# Nanobody substitutions against endoribonuclease YbeY

The target is endoribonuclease YbeY from the Patescibacteria group.

Target sequence: MITVLVRTESHFPVGRNKIQKAVVDALSDTVKRDTEVSVSIVGDRQMKQLNKQYRDKDYATDVLSFGLNDPTHDGTPFVESPDGVLRLGDIVVSYPQAVEEAAAENKMVDDQIVFLVLHGLNHLLGIHHPE

Starting nanobody, numbered sequentially rather than by an antibody scheme: QVQLQESGGGLVQAGGSLRLSCTTSGRTSRILSISWFRQAPGEEREFVGAITLISGVTYYADSVKGRFTISRDNAKNTFYLQMNSLKTEDTAVYYCAAVVNRYGDDYGQQTYWGQGTQVTVSS

Predicted starting complex, target first:
Amino acid sequence: MITVLVRTESHFPVGRNKIQKAVVDALSDTVKRDTEVSVSIVGDRQMKQLNKQYRDKDYATDVLSFGLNDPTHDGTPFVESPDGVLRLGDIVVSYPQAVEEAAAENKMVDDQIVFLVLHGLNHLLGIHHPE
Amino acid sequence: QVQLQESGGGLVQAGGSLRLSCTTSGRTSRILSISWFRQAPGEEREFVGAITLISGVTYYADSVKGRFTISRDNAKNTFYLQMNSLKTEDTAVYYCAAVVNRYGDDYGQQTYWGQGTQVTVSS
Repeated sequence: MITVLVRTESHFPVGRNKIQKAVVDALSDTVKRDTEVSVSIVGDRQMKQLNKQYRDKDYATDVLSFGLNDPTHDGTPFVESPDGVLRLGDIVVSYPQAVEEAAAENKMVDDQIVFLVLHGLNHLLGIHHPE
Repeated sequence: QVQLQESGGGLVQAGGSLRLSCTTSGRTSRILSISWFRQAPGEEREFVGAITLISGVTYYADSVKGRFTISRDNAKNTFYLQMNSLKTEDTAVYYCAAVVNRYGDDYGQQTYWGQGTQVTVSS
């Protein structure tokens, strides 16, 4: 079973089900066990704060990802899941950045949000892409 | 680097409650998760539960689900394990651990451990 936890700051109209379906479809061919991932849609103030806190960069970006699994762990498990669920971590997307990018490419905002979410998902799976 | 100190352990009767604290210090701004583990004498270390800091999601071992709750002090670098309806099987040394993002990328993480606090549940 694949669980996608979607959270949004208030006032952002996002297609929660569209995000969930896209992530489930992307994971269905990749994972062999019950899997969980968190998606947060935020404003640029929160994104800038996270980017500064975790990346030392004092500006908002369009997507950040934070993995909970590290194969180079020093022999101590991160969080061993007692229910057998693989917890990938967190994907954070800026709604204002997605709006601006969607407008520039003549796309629907929800399509751009899905694109950014899937990009962050690839990072959590260990697939690095230039941004 | 991050240091962790557990406190709040002690002796309690079965059916009782305790609240453990995990106080974090040092470079705590990059903590990604806080986990609780326990170890009884002669047994392997067992996962108890965890909280992720970006989303606030909590996870629990089946043996403690519904009885234990993890929470965070928003004003401080302290995390709690509220343990209710304690059983003699819950007797163990309880440890907290932090996963920390050291280098500002997805793969530069390191785990730090506390020294543990004893919980003893008497019948």

All structures and binding effects here are computed rather than measured, and may be mistaken.

## 1. Arginine 30 to glutamate

Does changing the binder's arginine 30 to glutamate leave less predicted affinity than the start has?

Yes, far less. In CDR1, Arg30 rests against target Tyr54, whereas the glutamate design has no reliable bound pose. Losing that contact or reversing the charge could be responsible. The start remains the working design.

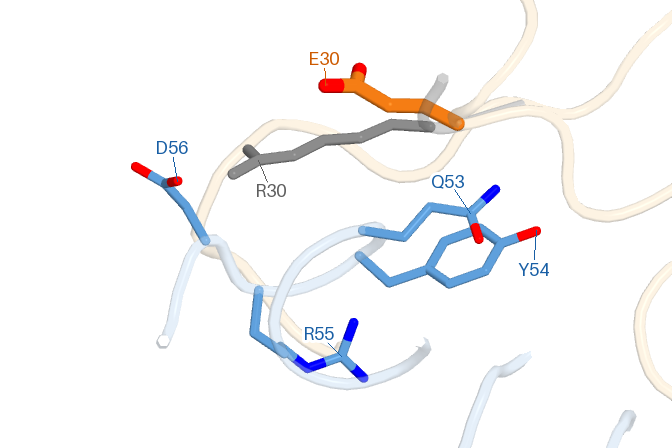
Arginine 30 (gray) to glutamate (orange), with target Gln53, Tyr54, Arg55 and Asp56 in blue. Dashes in these pictures mark polar contacts in a single prediction; the text counts only contacts that most of the models share.

## 2. Isoleucine 54 to arginine

What is the computed verdict on isoleucine 54 to arginine?

Unfavorable: much weaker predicted binding. The binder's Ile54, in CDR2, nestles against target Tyr54, Phe66 and Asp90. With arginine, the nanobody cannot be placed confidently, suggesting that this largely aromatic patch resists a long, charged side chain despite the nearby aspartate.

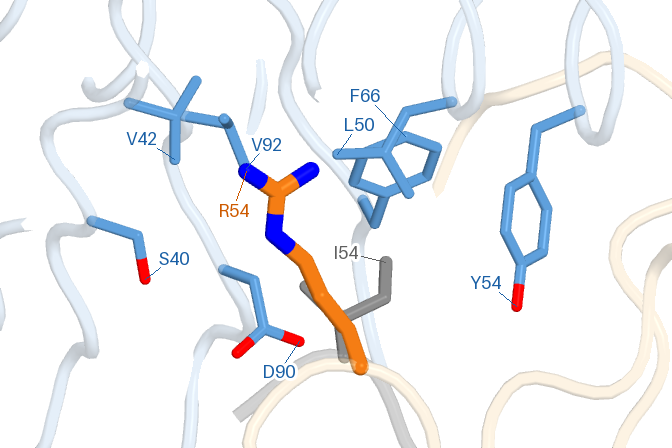
Isoleucine 54 to arginine, laid onto the earlier pose beside target Tyr54, Phe66 and Asp90.

## 3. Leucine 32 to methionine

How would you describe the impact of leucine 32 to methionine on modelled binding?

Negative, most likely. Leu32 in CDR1 touches target Tyr54 and Phe66. Methionine is also hydrophobic, but gives no dependable pose; its longer, more flexible chain may fit poorly here.

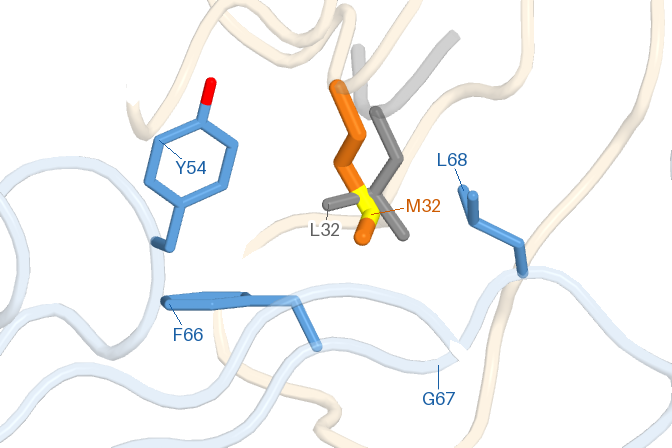
Leucine 32 to methionine, near target Tyr54 and Phe66.

## 4. Aspartate 105 to tryptophan

Is aspartate 105 to tryptophan predicted to make binding better, worse or the same?

About the same. Either side chain at this CDR3 position only grazes target Arg55, which may be why size and charge matter little. Binder Asp106 gains a backbone-to-backbone hydrogen bond with target Gly67, without evident benefit. Aspartate stays.

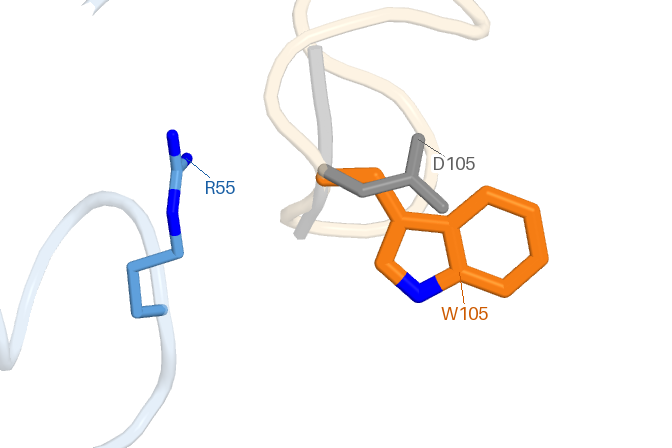
Aspartate 105 to tryptophan, beside target Arg55.

## 5. Threonine 52 to serine

Which direction does predicted affinity move with threonine 52 to serine?

Upward. Thr52 in CDR2 scarcely reaches target Leu68, while serine hydrogen-bonds to target Asp90. Removing the methyl group may free the hydroxyl to face the carboxylate. Binder Phe37, Phe47 and Val57 also gain contacts with target Pro82, Arg87 and Arg7, respectively. Ser52 joins the working design.

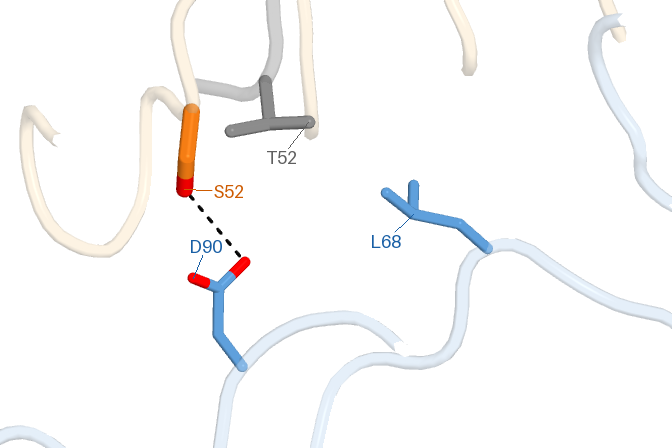
Threonine 52 to serine, with target Leu68 and Asp90.

## 6. Valine 99 to leucine

Is valine 99 to leucine expected to be deleterious to binding?

Yes, deleterious. Val99 in CDR3 fits against target Leu68, Phe78 and Val79, and leucine keeps only Leu68. Binder Phe37 also loses target Val79 and Glu80. Valine's compact shape seems to suit this hydrophobic patch better.

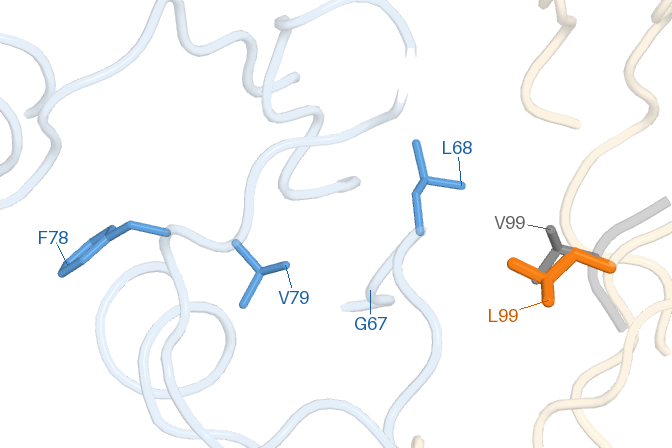
Valine 99 to leucine, among target Leu68, Phe78 and Val79.

## 7. Serine 29 to isoleucine

Does serine 29 to isoleucine leave less predicted affinity than the working design has?

Yes, far less. This CDR1 position keeps its backbone hydrogen bond to target Gln53, and isoleucine adds packing there. Elsewhere, the binder's Phe37, Phe47 and Val57 lose the contacts that arrived with Ser52. Those losses may matter, since the local contacts do not explain the drop.

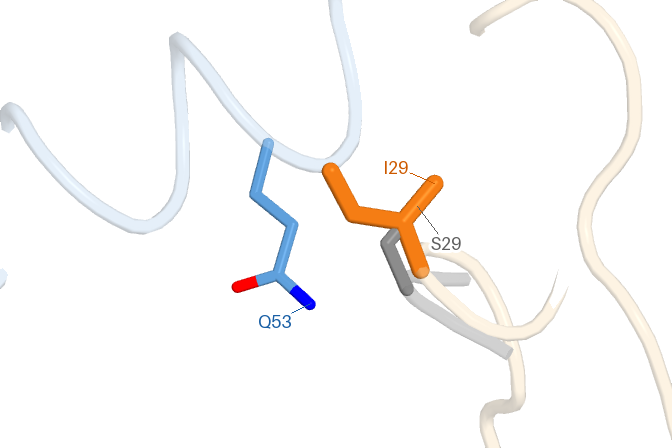
Serine 29 to isoleucine, next to target Gln53.

## 8. Serine 55 to aspartate

What is the computed verdict on serine 55 to aspartate?

Unfavorable: far weaker predicted binding. Ser55 in CDR2 hydrogen-bonds to target Ser38 and Asp90, and the aspartate design finds no convincing pose. Replacing a hydrogen-bond donor with a negative charge beside the target's carboxylate probably turns attraction into repulsion.

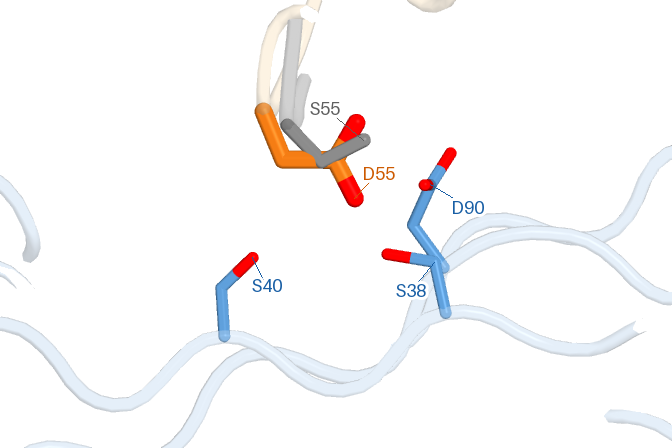
Serine 55 to aspartate, laid onto the earlier pose near target Ser38, Ser40 and Asp90.

## 9. Aspartate 105 to tyrosine

How would you describe the impact of aspartate 105 to tyrosine on modelled binding?

Negligible, most likely. Tyrosine, like aspartate, merely brushes target Arg55. Contacts gained elsewhere, including binder Asn101 against target Tyr54, bring no clear advantage. Position 105 appears peripheral and is left unchanged.

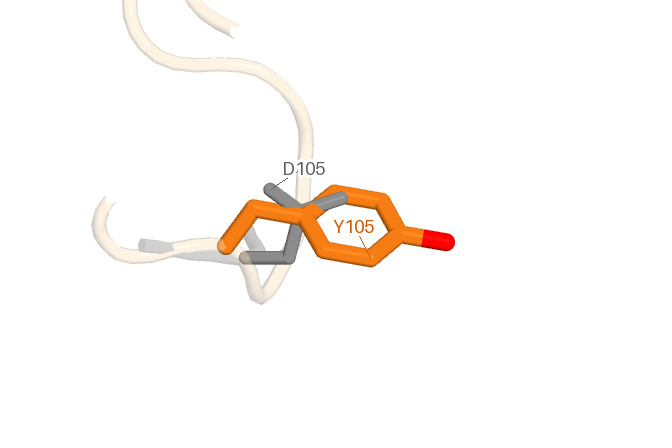
Aspartate 105 to tyrosine, with no target residue close enough to draw.

## 10. Valine 99 to phenylalanine

With valine 99 to phenylalanine, is predicted binding better, worse or the same?

Worse. The ring keeps target Leu68 but trades hydrophobic Phe78 and Val79 for polar Asn69 and Asp70. Binder Phe37 also loses target Glu80 and Pro82. As with leucine, extra bulk seems to disturb the surrounding fit, so valine stays.

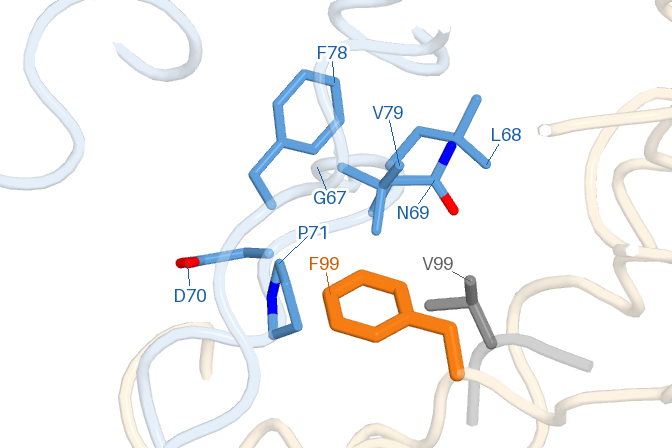
Valine 99 to phenylalanine, with target Leu68, Asn69, Asp70, Phe78 and Val79.

## 11. Asparagine 101 to glutamine

Which way does computed affinity move with asparagine 101 to glutamine?

Upward. Both amides hydrogen-bond to target Arg55, but the pose shifts with the longer glutamine. Binder Asp106 now leans on that arginine, and binder Tyr107 packs against and hydrogen-bonds to target His123. The extra reach may let CDR3 settle better, outweighing contacts lost by binder Phe37 and Tyr59. Gln101 is carried forward.

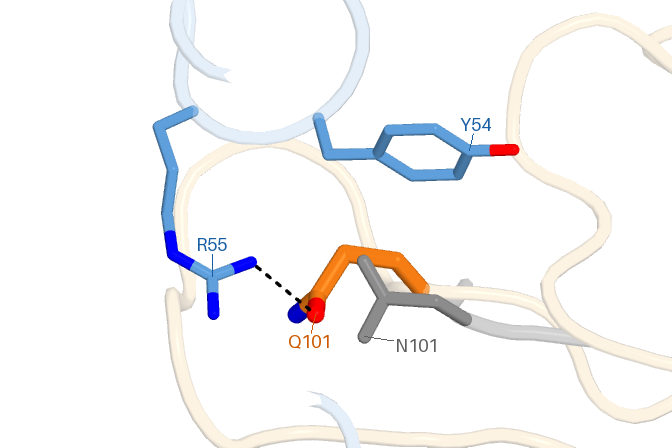
Asparagine 101 to glutamine, beside target Tyr54 and Arg55.

## 12. Serine 33 to leucine

Is serine 33 to leucine deleterious to predicted binding?

No, it is roughly neutral. Ser33 in CDR1 only skims target Leu68, and leucine makes no lasting target contact. Little seems to be lost or gained, and serine remains.

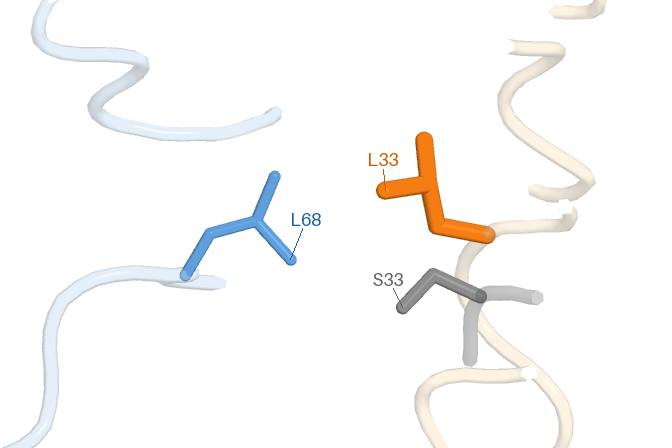
Serine 33 to leucine, near target Leu68.

## 13. Valine 57 to tyrosine

Does valine 57 to tyrosine leave less predicted affinity than the working design has?

No, it leaves about the same. Val57 in CDR2 lies against target Leu5 and Arg7, while tyrosine keeps only Leu5. The site apparently tolerates a ring without rewarding it, and valine is retained.

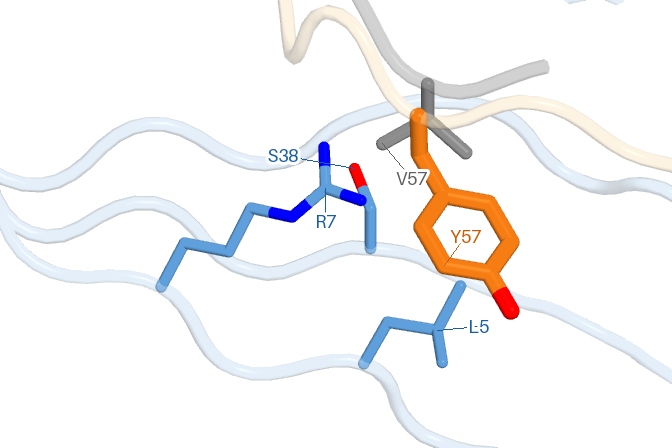
Valine 57 to tyrosine, with target Leu5, Arg7 and Ser38.

## 14. Leucine 32 to serine

What is the computed verdict on leucine 32 to serine?

Favorable: much stronger predicted binding. Leucine contacts target Tyr54 and Phe66; serine keeps only Tyr54. However, binder Gln101 now meets target Phe66, and binder Ala50 and Gln109 reach target Leu68 and Gly67, although binder Tyr107 loses its hydrogen bond to target His123.

Given methionine's poor showing, a plausible reading is that a small residue here lets neighboring loops close onto the target. Ser32 enters the working design.

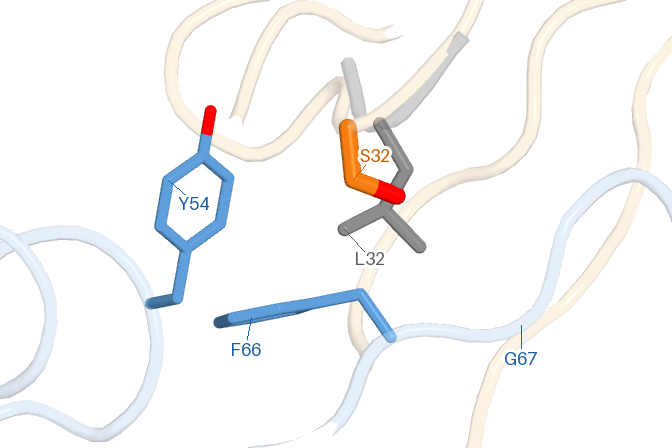
Leucine 32 to serine, beside target Tyr54, Phe66 and Gly67.

## 15. Serine 29 to arginine

How would you describe the impact of serine 29 to arginine on modelled binding?

Negligible, most likely. Arginine preserves the backbone hydrogen bond to target Gln53, adds packing and a hydrogen bond to that residue's backbone, and forms a salt bridge with target Asp56. The cost of desolvating and ordering a flexible side chain may cancel these gains. Serine stays.

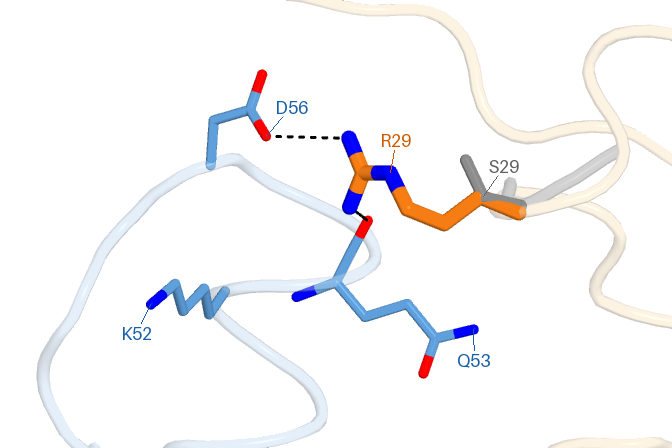
Serine 29 to arginine, with target Lys52, Gln53 and Asp56.

## 16. Serine 33 to proline

Is serine 33 to proline expected to make binding better, worse or the same?

Far worse. Serine lightly touches target Gly67, Leu68 and Asn69, whereas proline presses against Leu68 and Phe78. The pose shifts, binder Gln101 loses its hydrogen bond to target Arg55, and binder Phe47 and Gln109 lose packing with target Arg87 and Gly67. Proline's rigid backbone may force this rearrangement.

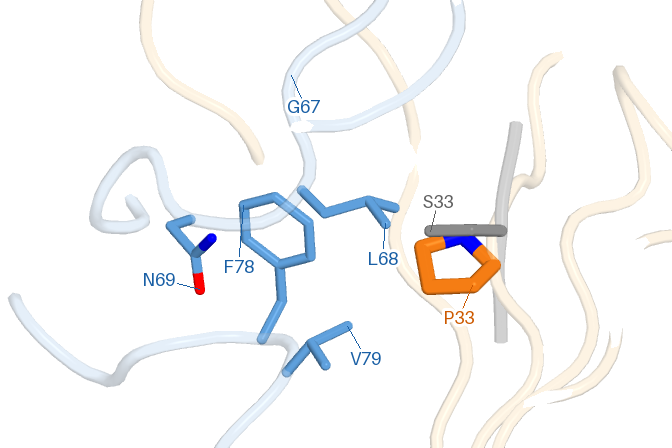
Serine 33 to proline, near target Gly67, Leu68, Asn69 and Phe78.

## 17. Serine 33 to aspartate

Which direction does predicted affinity move with serine 33 to aspartate?

Downward. Serine's glancing contact with target Leu68 becomes firmer with aspartate. Holding a charge against that hydrophobic side chain is probably costly, and a new hydrogen bond between binder Tyr103 and target Asp56 does not compensate.

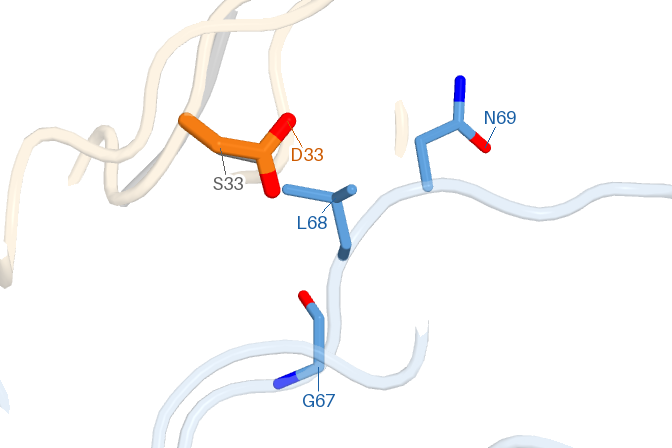
Serine 33 to aspartate, with target Gly67, Leu68 and Asn69.

## 18. Arginine 102 to serine

Is arginine 102 to serine deleterious to computed binding?

No, it is about neutral. Arg102 in CDR3 has no persistent target contact, and serine hardly reaches target Tyr54. Neither appears to contribute much, and the working design keeps arginine.

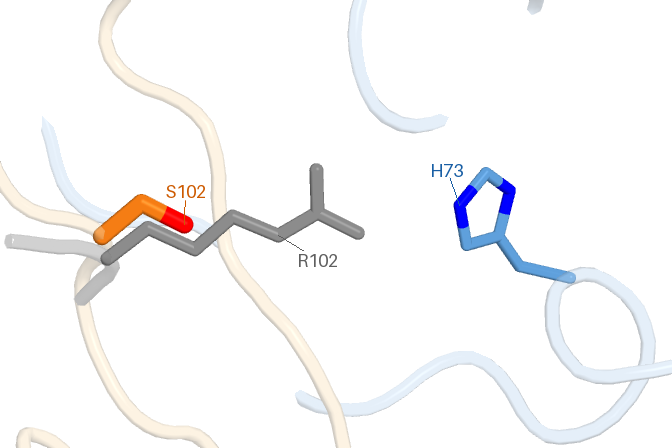
Arginine 102 to serine, with target His73.

## What this target asks of a binder

The best design overall is design 14, which combines threonine 52 to serine, asparagine 101 to glutamine and leucine 32 to serine. It is predicted to bind far better than the start, with a confidently modelled interface.

Final sequence: QVQLQESGGGLVQAGGSLRLSCTTSGRTSRISSISWFRQAPGEEREFVGAISLISGVTYYADSVKGRFTISRDNAKNTFYLQMNSLKTEDTAVYYCAAVVQRYGDDYGQQTYWGQGTQVTVSS

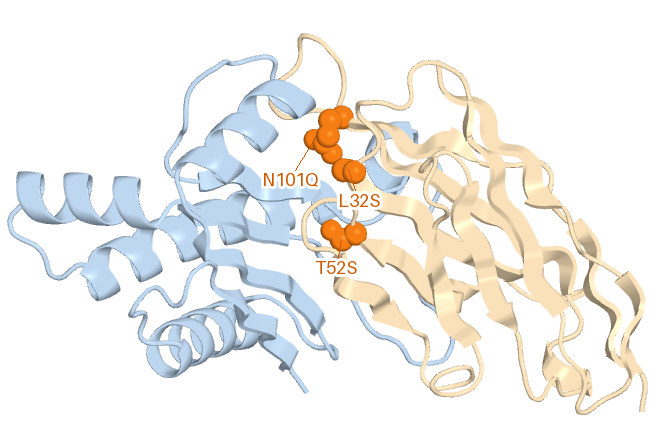
The final complex, with the target pale blue, the binder pale orange and the side chains that differ from the start as orange spheres.

The predictions favor a binder that gathers around target Tyr54, using Arg30, the backbone of Ile31, a small serine at 32 and hydrophobic Ile54. Glutamine at binder position 101 suits the same region, reaching target Tyr54 and Phe66 while hydrogen-bonding to Arg55. Target Asp90 is best served by small hydroxyl donors at binder positions 52 and 55, and compact valine is preferred at 99, beside the target loop holding Leu68 and Asn69.

On the binder, the predictions argue against negative charge at 30, 33 or 55, arginine at 54, isoleucine at 29, proline at 33 and larger hydrophobic residues at 32 or 99. Positions 57, 102 and 105 tolerate the substitutions tried but offer no gain. Across these designs, the predictions favor modest changes in size that help neighboring residues fit over added bulk that only increases one residue's contact.